Minibinder variants against an HTH hxlR-type protein

The starting design was a 64-residue minibinder that laid its second and third helices against a largely helical face of the target, an HTH hxlR-type domain-containing protein from Pseudomonadota. All structures and outcomes described here were predicted by a model, and none was measured in an experiment.

Target sequence: MKASAPHKDLRGSAQSPAPQPDKPGEGHTAALPHTPSNCRDISAMLARIGDKWSIQVISRLGAGPMRFSALKREVGTISQKMLTQTLRHLERDGFVTRTVTPDRPPRVDYALTPLGRDLLCPVEALAQWTLANRHRIETARAAFDAATTEP

Starting design: PSDEPISLTQEEKDEYRKALEEGDEDVFFLLGFVIVRRRAKNPRQARQLWDEALEIRDAFRARQ

Predicted complex (target, then binder):
Amino acid sequence: MKASAPHKDLRGSAQSPAPQPDKPGEGHTAALPHTPSNCRDISAMLARIGDKWSIQVISRLGAGPMRFSALKREVGTISQKMLTQTLRHLERDGFVTRTVTPDRPPRVDYALTPLGRDLLCPVEALAQWTLANRHRIETARAAFDAATTEP
Amino acid sequence: PSDEPISLTQEEKDEYRKALEEGDEDVFFLLGFVIVRRRAKNPRQARQLWDEALEIRDAFRARQ
């Protein structure tokens, strides 16, 4: 019968977040090992996926470890300051490791962690979508710009 | 036979050149990422495909 229907909606029950208001709670509840820190982890991942330089660095490191100078030369027109900041963010979020080999001068290599390598799949999906839809986006942008020209 | 050399196809080279002629290096990088992910089976092949793509970019820049 239609039993499955009444609802269909799958779901309006997507409870979202409601539970965590603003931030407070950190008053330190040490006994919560599985608190919803997932929201912060998801936010960090979304920030990296939305950052053009992070995506380009991750994609190049997919081909193996690289030194800073190689990344700077190969990743578009990134500045040294931006590459430094990008690598620091990726390292802090656990996507990249930095390895220093004692040498003269010291040798520094960056590489994807297993977590960073796992990120290659969703980044690839976004890249494919962007390539397939770039002209539609450009058309919309041009139409917007023409409509907002000031006299 | 596990680390066999790999190279861009002519169709892939043409895609890179078209992206560069349209003046958008961001498209070039996205295309490179998609091509490398589709074709490379290991990091060595990924490096080879990226090296060829970068050679195409460098040749294009030298002619500008």

On the binder's second helix, F29 rested among target residues including Q56 and R60, while F33 lay against S59, L120, V123 and E124. Binder L30, L31 and V34 covered the patch around target A127 and L131, flanked by salt bridges from binder D26 to target K52 and from binder R37 to target E124. On the third helix, A46, R47 and W50 met target A63, E74 and R60, respectively. Each design below was made from the parent sequence, meaning the best one so far, beginning with the starting design.

1. The edit V27→E replaced a second-helix valine that touched target R134. The design scored about level with the parent sequence and was not kept. The glutamate formed a salt bridge with R134, but binder E22 lost its own bridge to that arginine, so one charge pair may simply have replaced another.

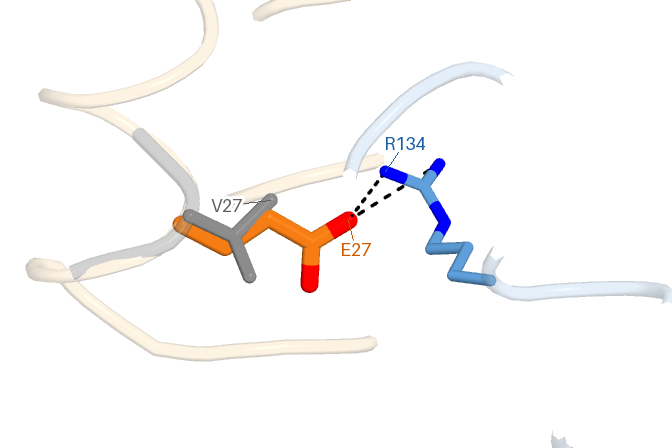
V27→E beside target R134, with the old binder laid onto the new pose, the old side chain gray, the new one orange and the target residue blue. Each close-up shows one of several predicted models, with close polar atoms joined by dashes; the discussion ignores those that don't recur across predictions.

2. This design combined F29→D, R47→E and W50→T. F29 had contacted target Q56, R60 and E74 through G76, R47 had paired with E74, and W50 had leaned on R60. Predicted binding was far weaker. D29 made a salt bridge to R60 and a hydrogen bond to the G76 backbone, E47 had no steady partner, and T50 touched E74. The polar contacts probably could not replace two aromatic surfaces, though no edit was isolated.

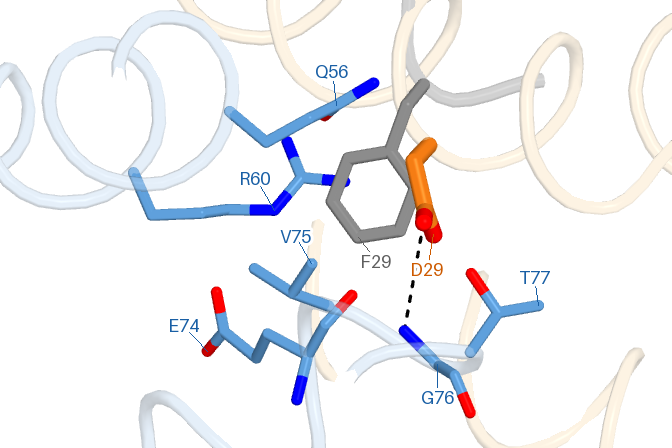
F29→D with target Q56, R60, E74, V75, G76 and T77.

3. F29→Y and L30→I altered the ring beside target Q56 and R60 and the leucine on A127, T130 and L131, while P43→W replaced a third-helix proline that grazed A63. The result scored below the parent sequence. Y29 hydrogen-bonded to the target G76 backbone but left R60, E74 and V75, and I30 lost T130. These losses may have outweighed the new contacts of W43 with target A63, G64, P65 and R117.

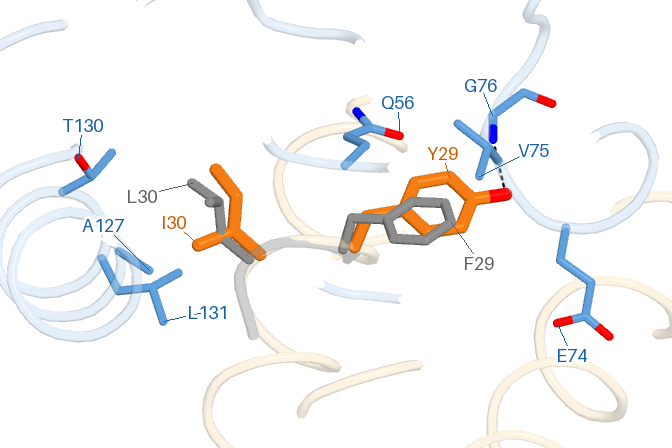
F29→Y and L30→I with target Q56, E74, V75, G76, A127, T130 and L131.

4. On its own, L30→V shortened the side chain lying on target A127, T130 and L131. Predicted binding was essentially unchanged, and the parent sequence stayed. Valine held A127 and L131 but missed T130, and binder D26 lost its hydrogen bond to target Q56. Neither lost contact therefore seemed essential.

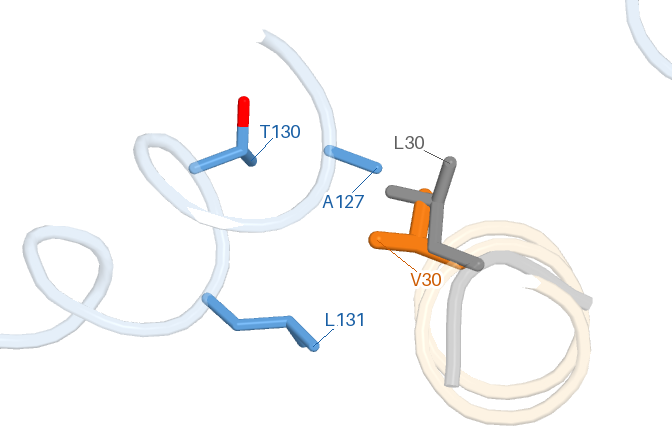
L30→V against target A127, T130 and L131.

5. D3→G changed a loop residue with no steady target contact, R38→K one that brushed target E124, and W50→L the tryptophan on R60. The design scored much like the parent sequence and was set aside. G3 and K38 added no contacts, and L50 still lay on R60, suggesting that leucine could also cover the arginine's hydrocarbon stem.

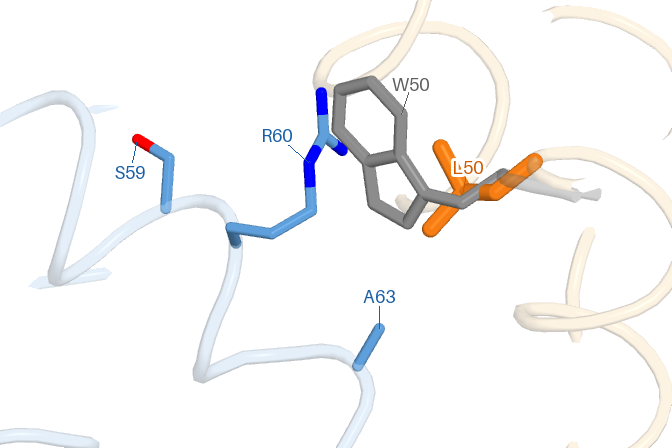
W50→L near target S59, R60 and A63.

6. The edits E25→D, F29→L and R37→V all fell on the second helix. E25 had skimmed target G76 and T77, F29 had sat by Q56 and R60, and R37 had touched L120 while pairing with E124. This design scored far below the parent sequence. It could not be placed reliably on the target, so blaming the loss of the ring or the salt bridge remained an inference.

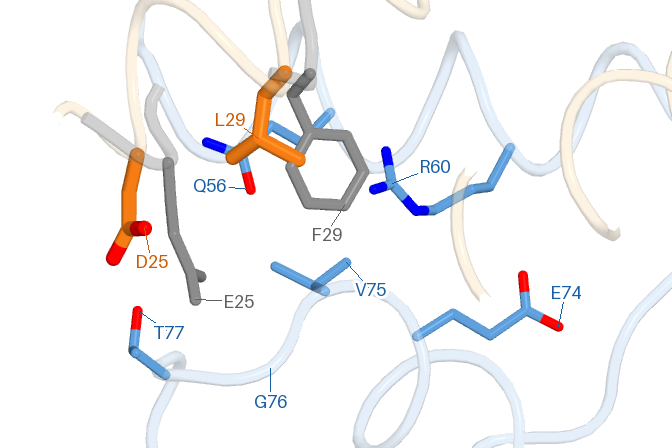
F29→L and E25→D with target Q56, R60, E74, V75, G76 and T77.

7. V27→E, F33→L and D51→R replaced the valine on target R134, the ring spanning S59, L120, V123 and E124, and an aspartate near the like-charged E74. The design was predicted to bind more weakly. E27 bridged to R134, but L33 missed S59 and L120, R51 found no lasting partner, and binder R47 lost its bridge to E74. Since V27→E alone had been neutral, the cost probably came from one or both of the other edits.

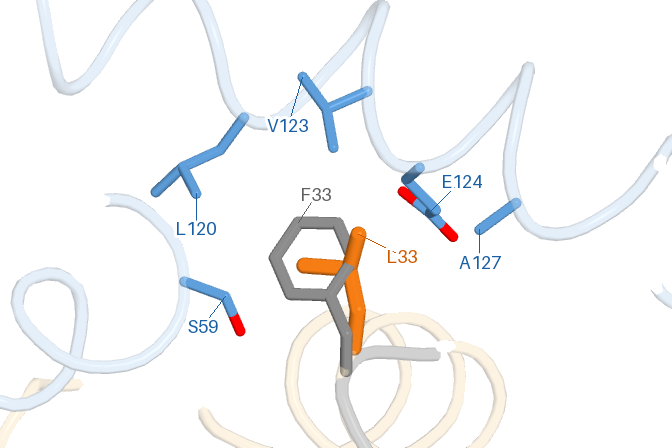
F33→L among target S59, L120, V123, E124 and A127.

8. L54→P put proline into the third helix, where leucine had rested on target E74. It scored above the parent sequence and took its place. P54 hardly reached E74, but binder F29, R47 and W50 gained contacts with target I55, A63 and S59, respectively, while D26 loosened its hold on K52 and Q56. Proline can bend a helix and may have reseated the binder, since its own contacts did not explain the gain.

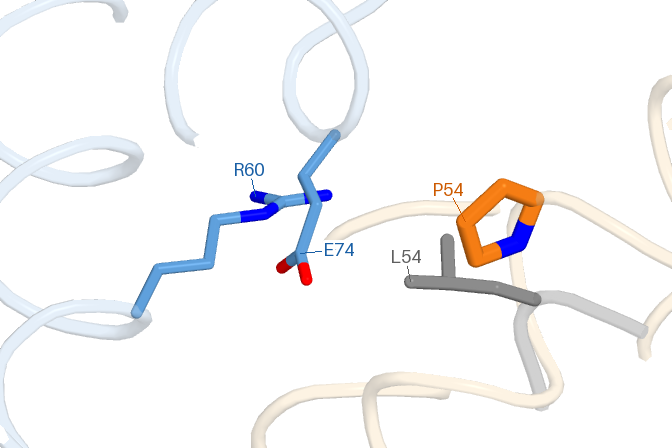
L54→P beside target R60 and E74.

9. F33→L shrank the ring between target S59 and V123, while P43→E and P54→L replaced prolines that lightly touched A63 and E74. Predicted to bind more tightly, this design became the parent sequence. E43 lay against target A63 and G64 and formed a salt bridge with R117, L54 returned to E74, and L33 lost S59 and L120. The new charge pair was the likeliest benefit, although it was not tested alone.

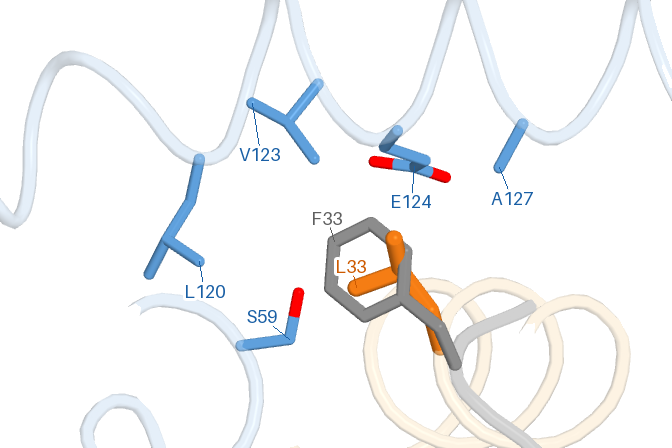
F33→L with target S59, L120, V123, E124 and A127.

10. F29→I, V34→E and A46→E changed three nonpolar contacts. F29 had touched target I55, Q56, S59 and R60, V34 had covered A127, Q128 and L131, and A46 had faced A63. The design was predicted to bind far more weakly, and its position on the target was uncertain. Burying unpaired carboxylates is costly, which may have compounded the loss of the ring.

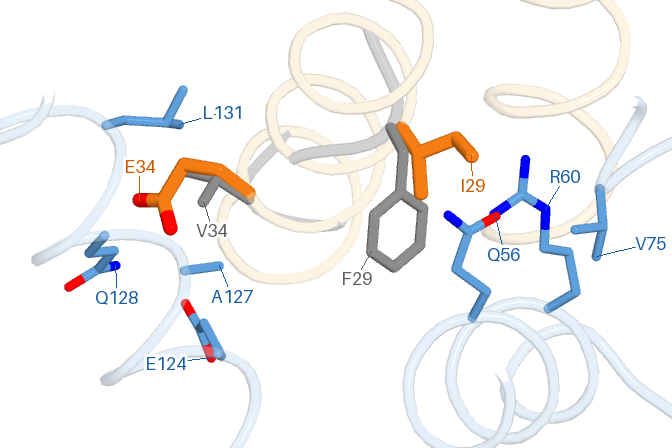
F29→I and V34→E, with the variant laid onto the earlier design's pose, among target Q56, R60, V75, E124, A127, Q128 and L131.

11. D24→G removed a loop aspartate paired with target R134, L30→G removed the side chain on A127, T130 and L131, and E43→D shortened the partner of R117. Together they scored far below the parent sequence, and no dependable arrangement of the complex emerged. Glycine at position 30 plausibly uncovered the nonpolar patch and destabilized the helix, but the other edits could have contributed.

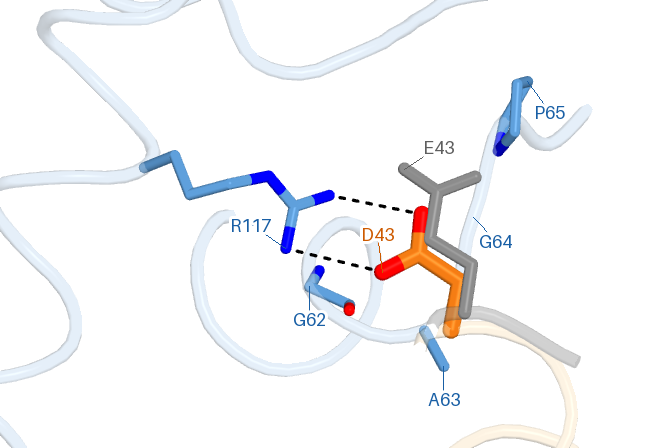
E43→D near target G62, A63, G64, P65 and R117.

12. Next came V27→E, F28→A and L33→F. V27 had touched target R134, F28 had made no steady contact, and L33 had met V123, E124 and A127. The design scored above the parent sequence, and all three edits were carried forward. F33 again reached S59 and L120, E27 took over the R134 salt bridge from binder D24, and binder D26 regained its hydrogen bond to Q56. The ring's better fit seemed the simplest explanation, though its share could not be separated.

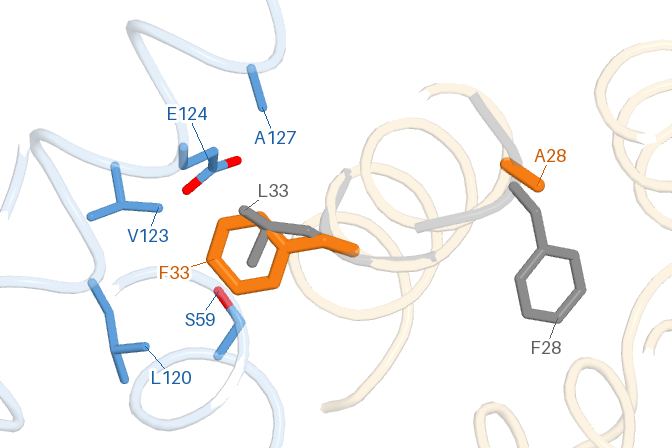
L33→F and F28→A with target S59, L120, V123, E124 and A127.

13. F29→Q, R37→H and R57→Y replaced the ring by target I55 and R60, the arginine paired with E124, and a third-helix arginine that hydrogen-bonded to the backbone of R73 and E74. Much weaker binding was predicted. Q29 hydrogen-bonded to R60 but gave up I55 and S59, H37 touched L120, C121 and E124 without a salt bridge, and Y57 moved to G76. Reduced nonpolar contact and the lost arginine interactions may both have mattered.

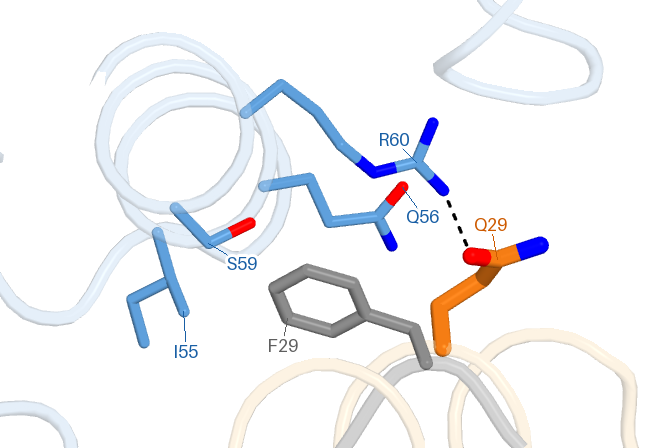
F29→Q among target I55, Q56, S59 and R60.

14. L31→Y, E43→P and W50→L changed the residues that met target L131, R117 and R60, respectively. The combination scored far below the parent sequence. Y31 and L50 kept their partners, whereas P43 lost the salt bridge and G64 and only grazed A63. W50→L had been tolerated in design 5, so suspicion fell on position 43, without clearing the bulkier Y31.

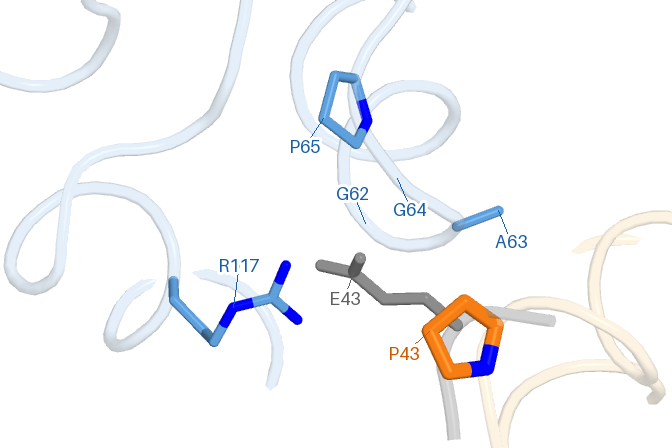
E43→P near target G62, A63, G64, P65 and R117.

15. The single edit W50→E exchanged the tryptophan lying on target R60 for an acid. This design was predicted to bind more weakly than the parent sequence. E50 formed a salt bridge with R60 but also sat close to target E74. Repulsion from that neighbor, along with the smaller nonpolar surface, probably outweighed the new pair.

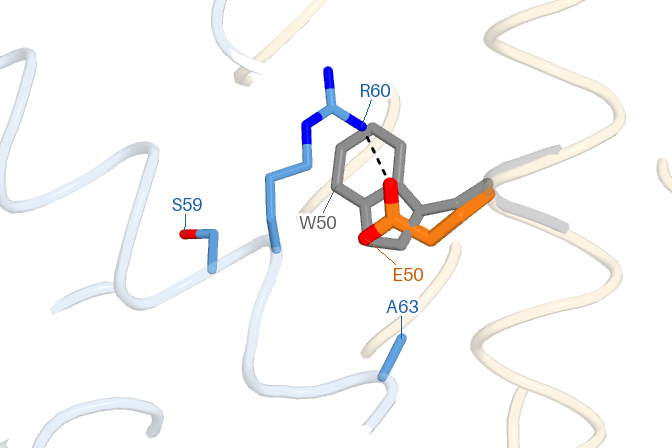
W50→E beside target S59, R60 and A63.

16. F29→M and F33→T replaced the two rings that shared target S59, and V34→I enlarged the residue on A127, Q128 and L131. The score fell far below that of the parent sequence. M29 lost I55 and S59, and T33 hydrogen-bonded to S59 but no longer reached L120, V123 or E124. I34 kept the valine's contacts, so the missing rings were the likelier cause, despite a new salt bridge from binder R38 to E124.

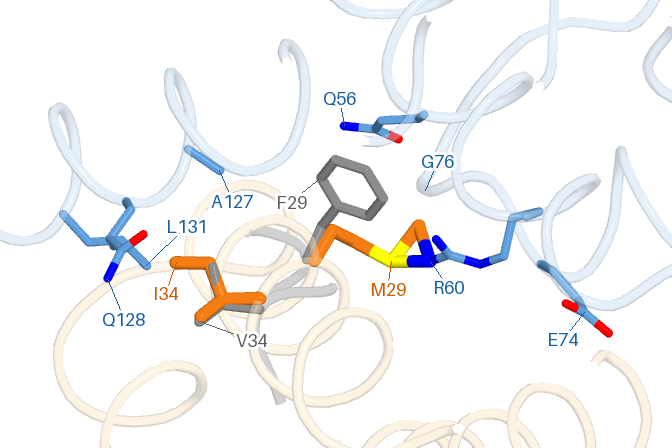
F29→M and V34→I with target Q56, R60, E74, G76, A127, Q128 and L131.

17. F29→D and W50→T changed both aromatic residues on target R60, and L31→Y changed a leucine on L131. The design was predicted to bind far more weakly. D29 paired with R60 but left I55, Q56 and S59, T50 made only glancing contacts, and Y31 stayed on L131. As in design 2, a salt bridge appeared to be a poor substitute for broad packing around R60.

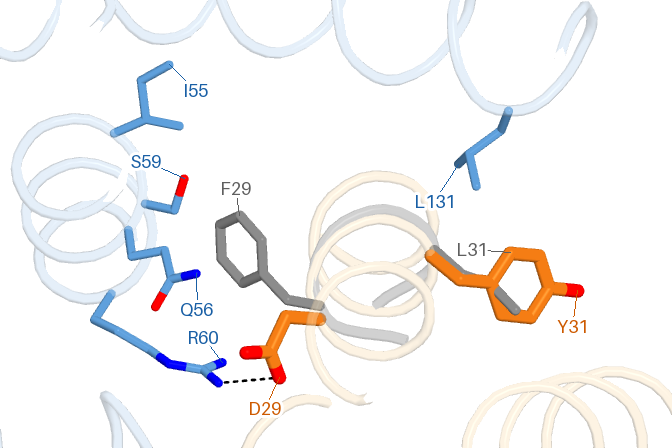
F29→D and L31→Y with target I55, Q56, S59, R60 and L131.

18. V34→R placed a long, charged side chain where valine had covered target A127, Q128 and L131. It scored below the parent sequence. R34 retained only Q128, while binder L30 lost T130 and binder D26 its hydrogen bond to Q56. The patch seemed better suited to a compact nonpolar residue.

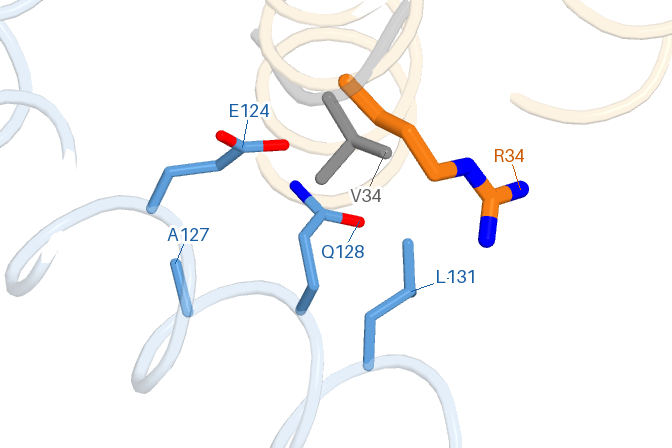
V34→R against target E124, A127, Q128 and L131.

Design 12 ranked best overall. It scored far above the starting design, had a confidently predicted interface, and differed from the start by V27→E, F28→A and P43→E.

Final sequence: PSDEPISLTQEEKDEYRKALEEGDEDEAFLLGFVIVRRRAKNERQARQLWDEALEIRDAFRARQ

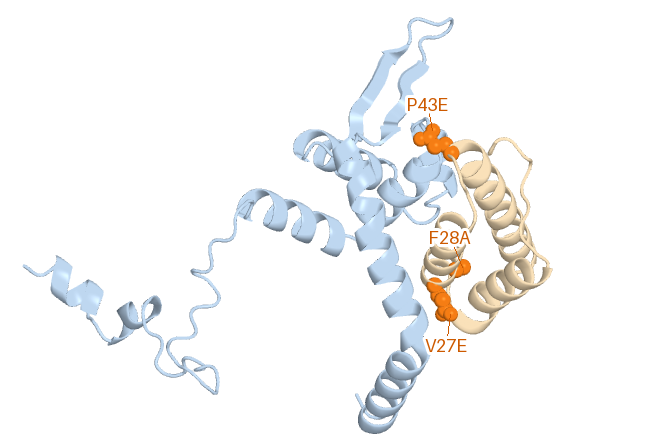
The whole final complex, with the target pale blue, the binder pale orange and the side chains that differ from the start as orange spheres.

The predictions favored a nonpolar core on the binder's second helix, with F29 against target I55, Q56, S59 and R60, and F33 reaching from S59 to L120, V123 and E124. Every design that replaced F29 scored lower, although each carried other edits. Leucine at position 33 was workable but covered less. The target's A127 and L131 patch suited aliphatic residues: leucine or valine at binder position 30, leucine at 31 and valine at 34. Position 50 accepted tryptophan or leucine over target R60.

Around that core, the predictions favored complementary charges, notably binder E43 with target R117. The best design also paired binder D26, R37 and R47 with target K52, E124 and E74, respectively, and offered target R134 an acid, though E27 alone brought no gain. The clearest things to avoid were arginine at position 34 and glutamate at 50, each unfavorable as a single edit. Combined edits also argued against glycine at 30, losing the arginine at 37, and trading either central phenylalanine for a polar residue, even one that made a new hydrogen bond or salt bridge.